A nanobody against a MarR family regulator from Aestuariispira

The target was a DNA-binding transcriptional regulator of the MarR family from Aestuariispira, possibly represented here by a single domain. The binder was a nanobody (VHH), numbered sequentially along its chain rather than by an antibody convention.

Target sequence: MENITDCISYLISGAAKQINRRARELLAPYHLTPVQYAVIRALYEYDLQTGSELATTLFMDSATLTGVVDRLEKQGMVARVPDGQDRRINRLALQDKARSLLPELDNAMDRLNAEADMILGGKAKKVRQGLIKLGKGT

Starting nanobody: QVQLVQSGGGLVQAGGSLRLSCAASVRDYVIRSMGWYRQAPGKQRELVADIKGGGKTNYADSGKGRFTISRDNAKNTVYLQMNRLKPEDTAVYYCHAKYGPYGTDEAWGQGTQVTVSS

The predicted pose of the binder on its target:
């Protein structure tokens, strides 16, 4: 290690800070955080996930996810419903309010993706593939 | 880890029908898509059909109109109904699933032989 910039942890932290700041800016008009968008989007793609499934999908611990879902439920975006076979299991249902807003939220995140792609230029695809490999750890 | 258990298959005369089943055993993972590939001797494994968790289907041209894929999310099971079978449908059929947070993790079933005699 010659410089702190040789450290992959340092590089990832800097990139995440910048991208997350921009995501918050683009979602601010809708009064939603990036993690709230992620919950809405994940449920749009596969509705009726359990909290455990959704936590795994979003790289979150259960306590953090529960707090996010609580706020979304109070906003009418998500509802907890019992599983049809095991009533001890709660599933998360995306509500019409969130479905109606999702096109605008997706447009905001498409803009973020376009800005990131422009910064990365011709390396954008390889960087995305590299981030997936690092996230899997294998 | 996702494990896939296949059932169905066998020998059938041309024009007949078969139904393949594949059940996934999974904990805390959403299975983003499930489907079938097939491989005839000396050929590459090719997509037959897949279905996403929300129900969207995708069919290869070779079985389009004759094959129907469906999914029972409660059982994490996918079915391939194959009608009007032809000798060229003879192959080993492999169940396939994509899962994980990135949708890039894959699991394969053990394969089941489908033989269509003329």
């Amino acid at each position: 290690m010659e410089n702190i910039t040789d450290c992959i942890s340092y590089l990832i932290s800097g990139a995440a800070k910048q991208i997350n700041r921009r995501a918050r800016e683009l979602l601010a008009p809708y009064h939603l955080t990036p993690v709230q968008y992620a919950v809405i989007r994940a449920l749009y793609e596969y509705d009726l996930q359990t909290g455990s499934e959704l936590a795994t999908t979003l790289f979150m611990d259960s306590a953090t996810l529960t707090g996010v879902v609580d706020r979304l439920e109070k906003q009418g975006m998500v509802a907890r419903v019992p599983d049809g076979q095991d009533r001890r299991i709660n599933r998360l249902a995306l509500q019409d309010k969130a479905r109606s807003l999702l096109p605008e939220l997706d447009n905001a995140m498409d803009r973020l993706n376009a800005e990131a792609d422009m910064i990365l230029g011709g390396k954008a695809k390889k960087v995305r593939q590299g981030l997936i490999k690092l996230g899997k750890g294998t | 880890q996702v494990q896939l258990v296949q059932s169905g298959g066998g020998l059938v005369q041309a024009g007949g029908s078969l139904r393949l089943s594949c059940a996934a055993s999974v904990r805390d993972y959403v299975i983003r898509s499930m489907g079938w590939y097939r491989q005839a001797p000396g050929k590459q494994r090719e997509l037959v059909a897949d279905i996403k968790g929300g129900g969207k289907t995708n069919y290869a041209d070779s079985g389009k109109g004759r094959f129907t894929i469906s999914r029972d999310n409660a059982k994490n099971t996918v079915y391939l109904q194959m009608n009007r079978l032809k000798p060229e449908d003879t192959a080993v059929y492999y169940c396939h699933a994509k899962y994980g947070p990135y949708g890039t993790d894959e699991a394969w079933g053990q394969g089941t032989q489908v033989t269509v005699s003329s």

The site comprised target residues Tyr44, Glu45, Ser52, Glu53, Thr56, Thr57, Ile132, Gly135 and Lys136 in helices, and Tyr46, Gln49 and Phe59 in loops. All structures and changes in binding described here were computed, not measured.

In the starting model, the nanobody's CDR1 reached the target through Asp28, Arg32 and Val30, the last resting against target Tyr46, Gln49 and Glu53. In CDR3, Pro101 lay on target Phe59, while Tyr102, Thr104 and Asp105 gathered around target Lys136. Each variant was made from the best design so far, the incumbent, and compared with it.

Variant 1. Evaluating D28Y in CDR1 together with D105T in CDR3 suggested poorer predicted binding, and the starting design remained the incumbent. Binder Asp28 had hydrogen-bonded to target Ser52 and, through its backbone, to Thr56, while Asp105 had formed a salt bridge with target Lys136. The variant could not be placed reliably on the target. Tyrosine is much bulkier than aspartate and threonine cannot form an ion pair, so either mutation could have been responsible.

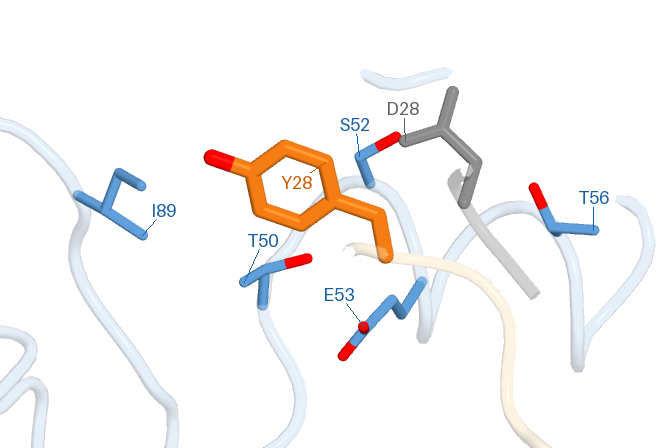
D28Y with the variant laid onto the earlier design's pose, showing the old side chain in gray, the new one in orange, and target Thr50, Ser52, Glu53, Thr56 and Ile89 in blue. Throughout, dashed lines are the polar contacts of just the one model drawn; the discussion ignores those that don't recur across predictions.

Variant 2. For the binder carrying Y102V in CDR3, the predicted association was disfavored relative to the incumbent, which was retained. Binder Tyr102 had lain against target Phe59, Ile132, Gly135 and Lys136, and with valine no dependable binding geometry emerged. An aromatic ring can cover both nonpolar side chains and the flat patch that a glycine leaves on a helix. Valine was probably too short to span this surface.

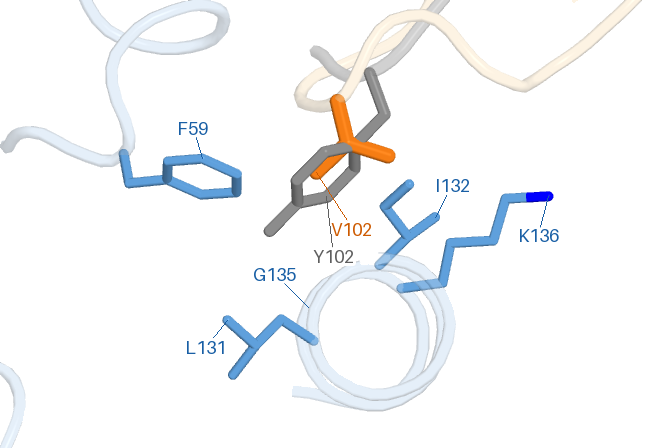
Y102V beside target Phe59, Leu131, Ile132, Gly135 and Lys136.

Variant 3. For I31L in CDR1, the computed verdict on binding was favorable, and this variant became the incumbent. Binder residue 31 only grazed target Tyr46, whether as isoleucine or leucine, so its own contacts did not explain the gain. Nearby, however, binder Tyr29 came to rest on target Thr56. Moving the side-chain branch away from the backbone may have allowed the loop to settle differently.

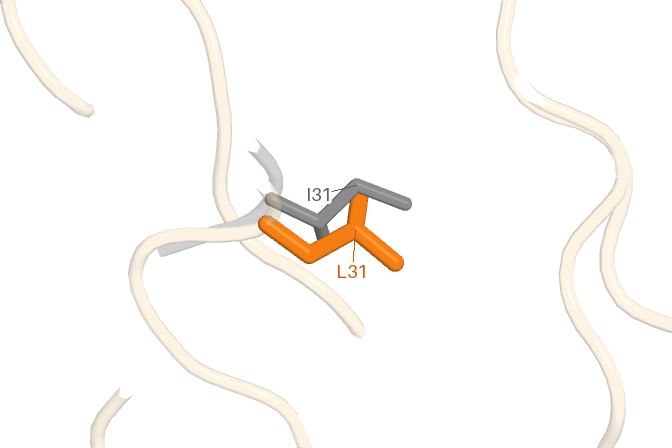
I31L, with no target residue close enough to be drawn.

Variant 4. After R32H in CDR1, the binder showed a large predicted loss in affinity, and the mutation was dropped. In the incumbent, binder Arg32 made only marginal contact with target Glu45 and Thr57, although it had been paired with Glu45 in the starting model. The histidine variant found no convincing pose. Histidine is shorter and mostly uncharged at neutral pH, so the loss may have reflected a need for reach and positive charge near Glu45.

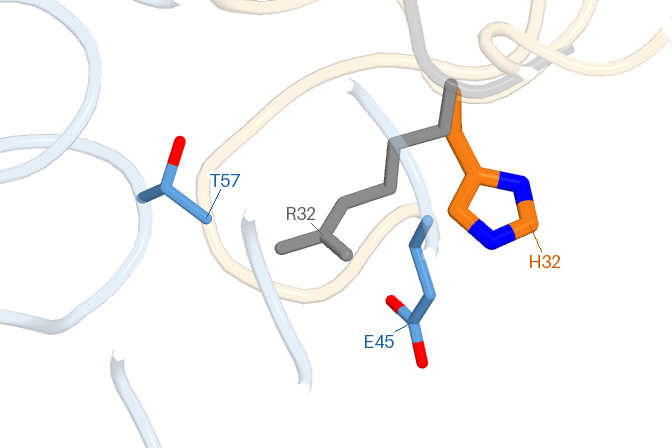
R32H with the variant laid onto the earlier design's pose, beside target Glu45 and Thr57.

Variant 5. Modelling G53I in CDR2 suggested much poorer binding, and the incumbent stood. Binder Gly53 had sat at the fringe of target Glu45 and Tyr46, and with isoleucine the placement of the nanobody became uncertain. Glycine allows close approach and backbone angles that a β-branched residue resists. Crowding or distortion of the loop was therefore a plausible cause.

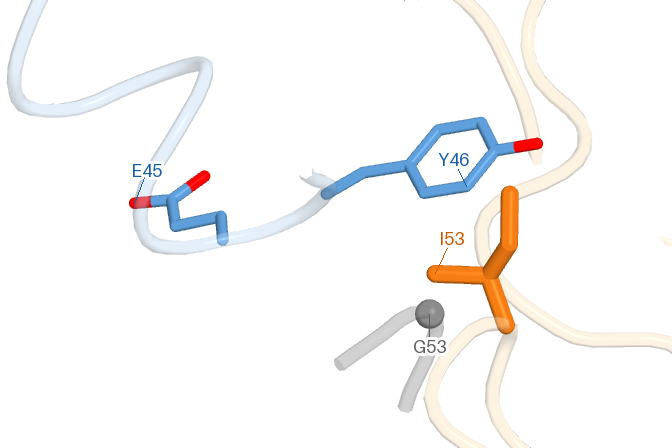
G53I beside target Glu45 and Tyr46.

Variant 6. For the binder carrying both Y102I and D105P in CDR3, the computed association was strongly disfavored, and neither mutation was kept. The pair removed the ring that had covered target Phe59, Ile132, Gly135 and Lys136, along with the carboxylate that had paired with Lys136. No reliable complex was obtained. Both mutations took away partners of the same lysine, but their separate costs could not be read from this variant.

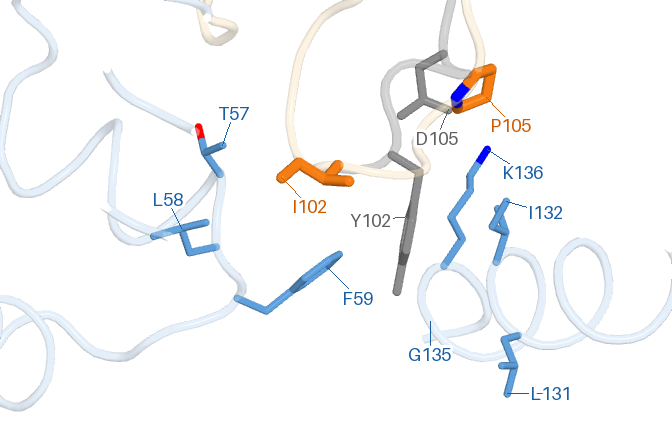
Y102I and D105P beside target Thr57, Leu58, Phe59, Leu131, Ile132, Gly135 and Lys136.

Variant 7. With Y29Q and S33E together in CDR1, the predicted verdict was favorable, and both joined I31L in the new incumbent. Binder Tyr29 had rested on target Thr56, whereas Gln29 merely brushed Glu53 and Thr56. Residue 33 had no persistent contact with the target as either serine or glutamate. These contacts did not account for the improvement, and neither mutation could be credited alone, although the ring at position 29 appeared dispensable in this combination.

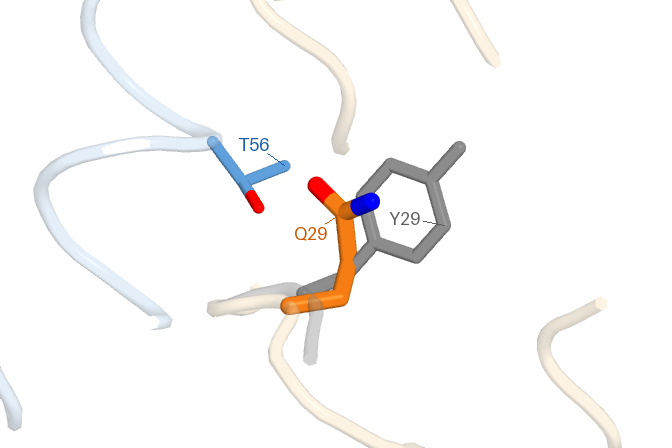
Y29Q beside target Thr56.

Variant 8. After R32N in CDR1, the binder showed a loss in expected affinity relative to the incumbent, which stayed in place. Binder Arg32 formed a salt bridge with target Glu45 in that incumbent, whereas Asn32 kept no lasting contact with the target. Asparagine can donate hydrogen bonds, but it is short and neutral, and it apparently could not stand in for a long cationic side chain.

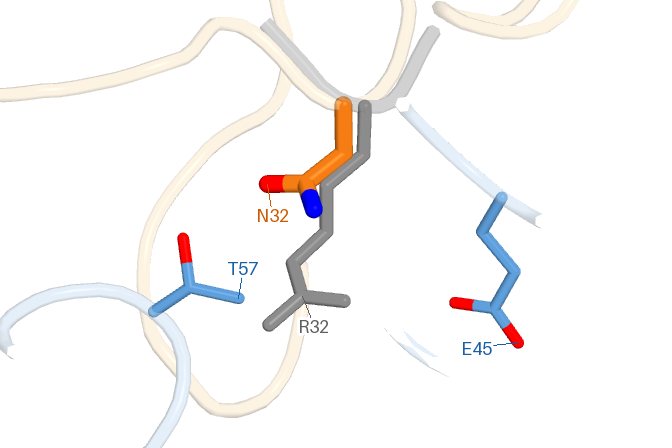
R32N beside target Glu45 and Thr57.

Variant 9. Evaluating R32Q in CDR1 suggested poorer predicted binding, and arginine was retained. The salt bridge to target Glu45 disappeared, and binder Gln32 made only a glancing contact with target Tyr46. Glutamine is one methylene longer than asparagine, yet it did not restore the interaction. Taken with histidine and asparagine, it implied that polarity was insufficient here without arginine's charge or full length.

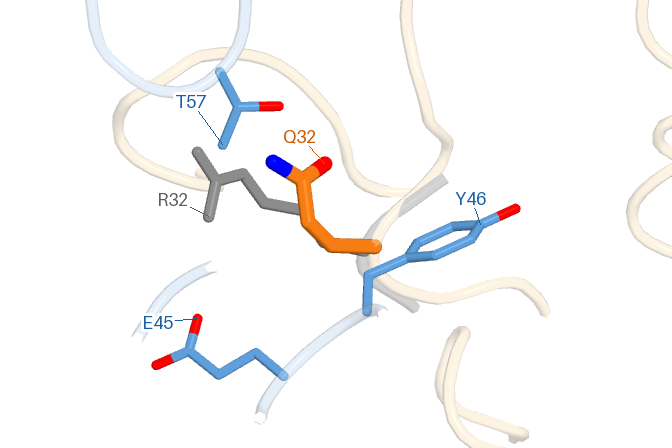
R32Q beside target Glu45, Tyr46 and Thr57.

Variant 10. For the binder carrying G54N in CDR2, the predicted association was favored over the incumbent, and the mutation was carried forward. Binder Gly54 had made a hydrogen bond with target Glu45, backbone to backbone. Asn54 preserved that bond and also packed against Glu45, while binder Gln29 settled onto target Thr56. Asparagine tolerates many of the backbone conformations open to glycine, so it may have added contact surface without disturbing the loop.

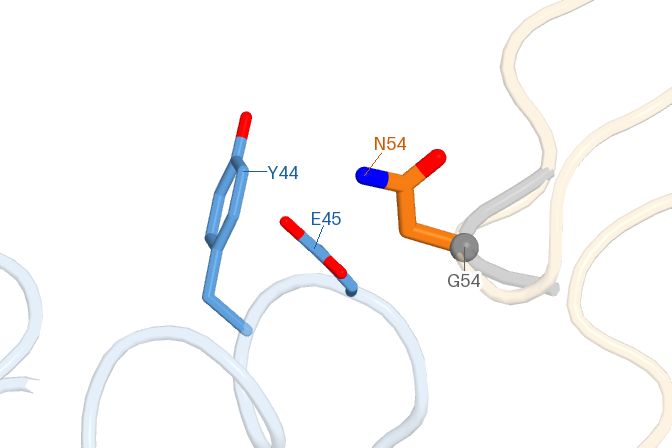
G54N beside target Tyr44 and Glu45.

Variant 11. For Y102R in CDR3, the computed verdict was strongly unfavorable, and the incumbent was unchanged. Binder Tyr102 had packed against target Ile132, Gly135 and Lys136, and the arginine variant yielded no trustworthy pose. Arginine has ample length, but it would bring positive charge close to Lys136. Since valine had also fared poorly, the position seemed to call for a broad, uncharged ring, which neither length nor hydrophobicity alone could replace.

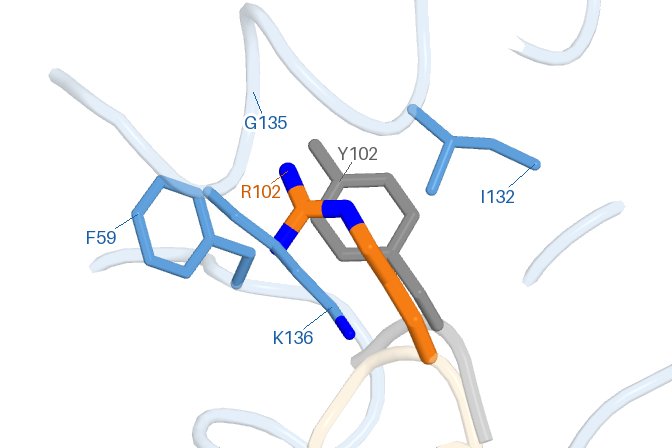
Y102R beside target Phe59, Ile132, Gly135 and Lys136.

Variant 12. After D105W in CDR3, the binder showed a large drop in predicted affinity, and the variant was set aside. The salt bridge from binder Asp105 to target Lys136 gave way to a faint contact from tryptophan. Binder Tyr102 left target Ile132 and Gly135, packed on Leu58, and hydrogen-bonded to the backbones of Thr57 and Leu58. Binder Arg32 lost the hydrogen bond it had made to the Thr57 backbone in the incumbent. The ion pair may thus have helped to hold CDR3 in position, and the new contacts evidently did not compensate.

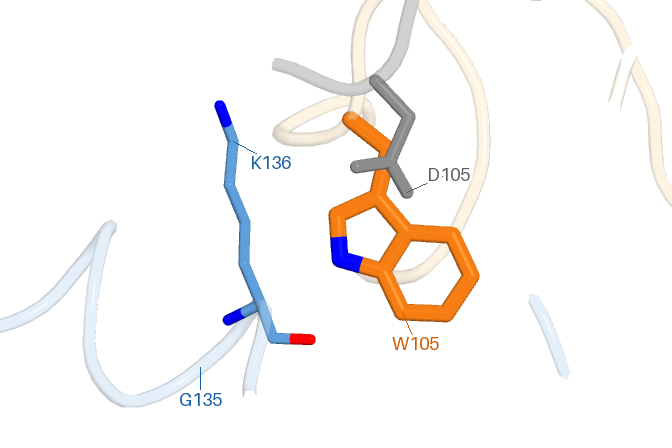
D105W beside target Gly135 and Lys136.

Variant 13. Modelling D105P alone in CDR3 suggested much poorer binding, so aspartate was kept. Binder Pro105 had no sustained target contact in place of the salt bridge with Lys136. Binder Gln29 left target Thr56 and Arg32 lost its bond to the Thr57 backbone, although framework Asn76 gained a hydrogen bond to target Tyr46. Proline may also have constrained the loop, but the feature shared by every replacement tried at position 105 was loss of the negative charge.

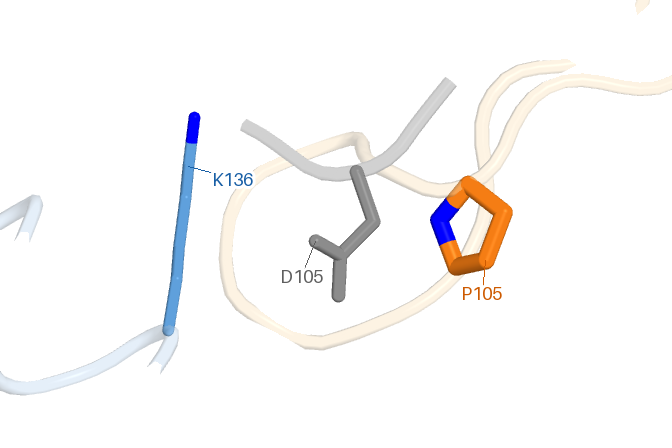
D105P beside target Lys136.

Variant 14. For the binder carrying N54D in CDR2, the computed association was strongly disfavored, and the incumbent was retained. Binder Asn54 had both packed against target Glu45 and bonded to its backbone, whereas Asp54 only skimmed Tyr44 and Glu45. The contact of binder Gln29 with target Thr56 was also lost. Aspartate and asparagine are nearly identical in shape, which made repulsion from the Glu45 carboxylate the likely explanation.

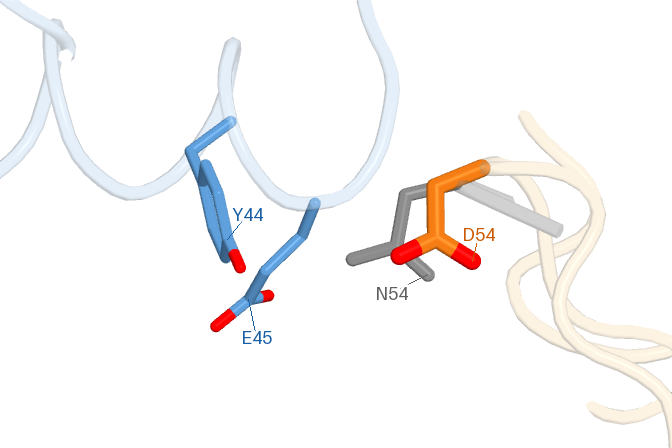
N54D beside target Tyr44 and Glu45.

Variant 15. For N54P in CDR2, the predicted verdict was strongly unfavorable, and asparagine stayed. Binder Pro54 still packed against target Glu45, but the hydrogen bond between their backbones was gone. So were the contacts of binder Gln29 with target Thr56 and of Arg32 with the Thr57 backbone. Proline has no amide hydrogen and restricts the main chain, either of which could have broken the bond. Packing alone was apparently insufficient.

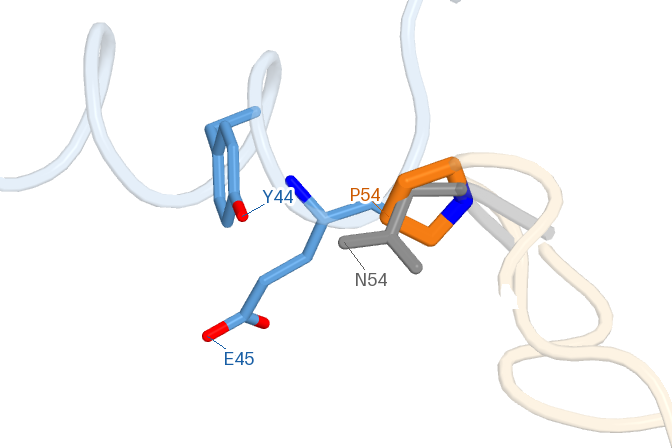
N54P beside target Tyr44 and Glu45.

The best design overall was variant 10, which carried Y29Q, I31L, S33E and G54N. It was predicted to bind far better than the starting nanobody, and its interface was modelled with moderate confidence.

Final nanobody: QVQLVQSGGGLVQAGGSLRLSCAASVRDQVLREMGWYRQAPGKQRELVADIKGNGKTNYADSGKGRFTISRDNAKNTVYLQMNRLKPEDTAVYYCHAKYGPYGTDEAWGQGTQVTVSS

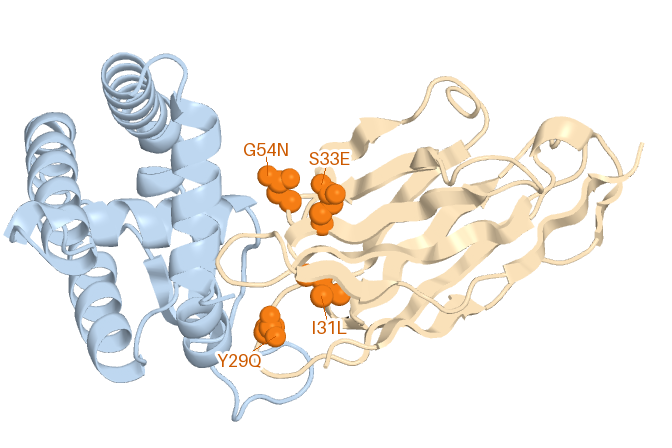
The whole final complex, with the target in pale blue, the binder in pale orange, and the side chains that differ from the start as orange spheres.

Around target Lys136, the predictions favored an aromatic ring at binder position 102, covering Ile132, Gly135 and the lysine, and a carboxylate at 105. Binder Thr104 also hydrogen-bonded to Lys136 and Pro101 lay on target Phe59, though neither was varied.

Around target Glu45, they favored the long, cationic Arg32, which bonded to the Thr57 backbone in the final model, along with glycine at 53 and a neutral asparagine at 54 that kept its backbone hydrogen bond. Leucine was preferred to isoleucine at 31, and Gln29 and Glu33 were favored as a pair. Binder Asp28 bonded to target Ser52 and Thr56, and Val30 and framework Asn73 packed on Tyr46, but none was tested alone.

The changes to avoid, according to the predictions, were a small aliphatic or cationic residue at 102, loss of the acid at 105, a shorter neutral residue at 32, branched bulk at 53, and aspartate or proline at 54.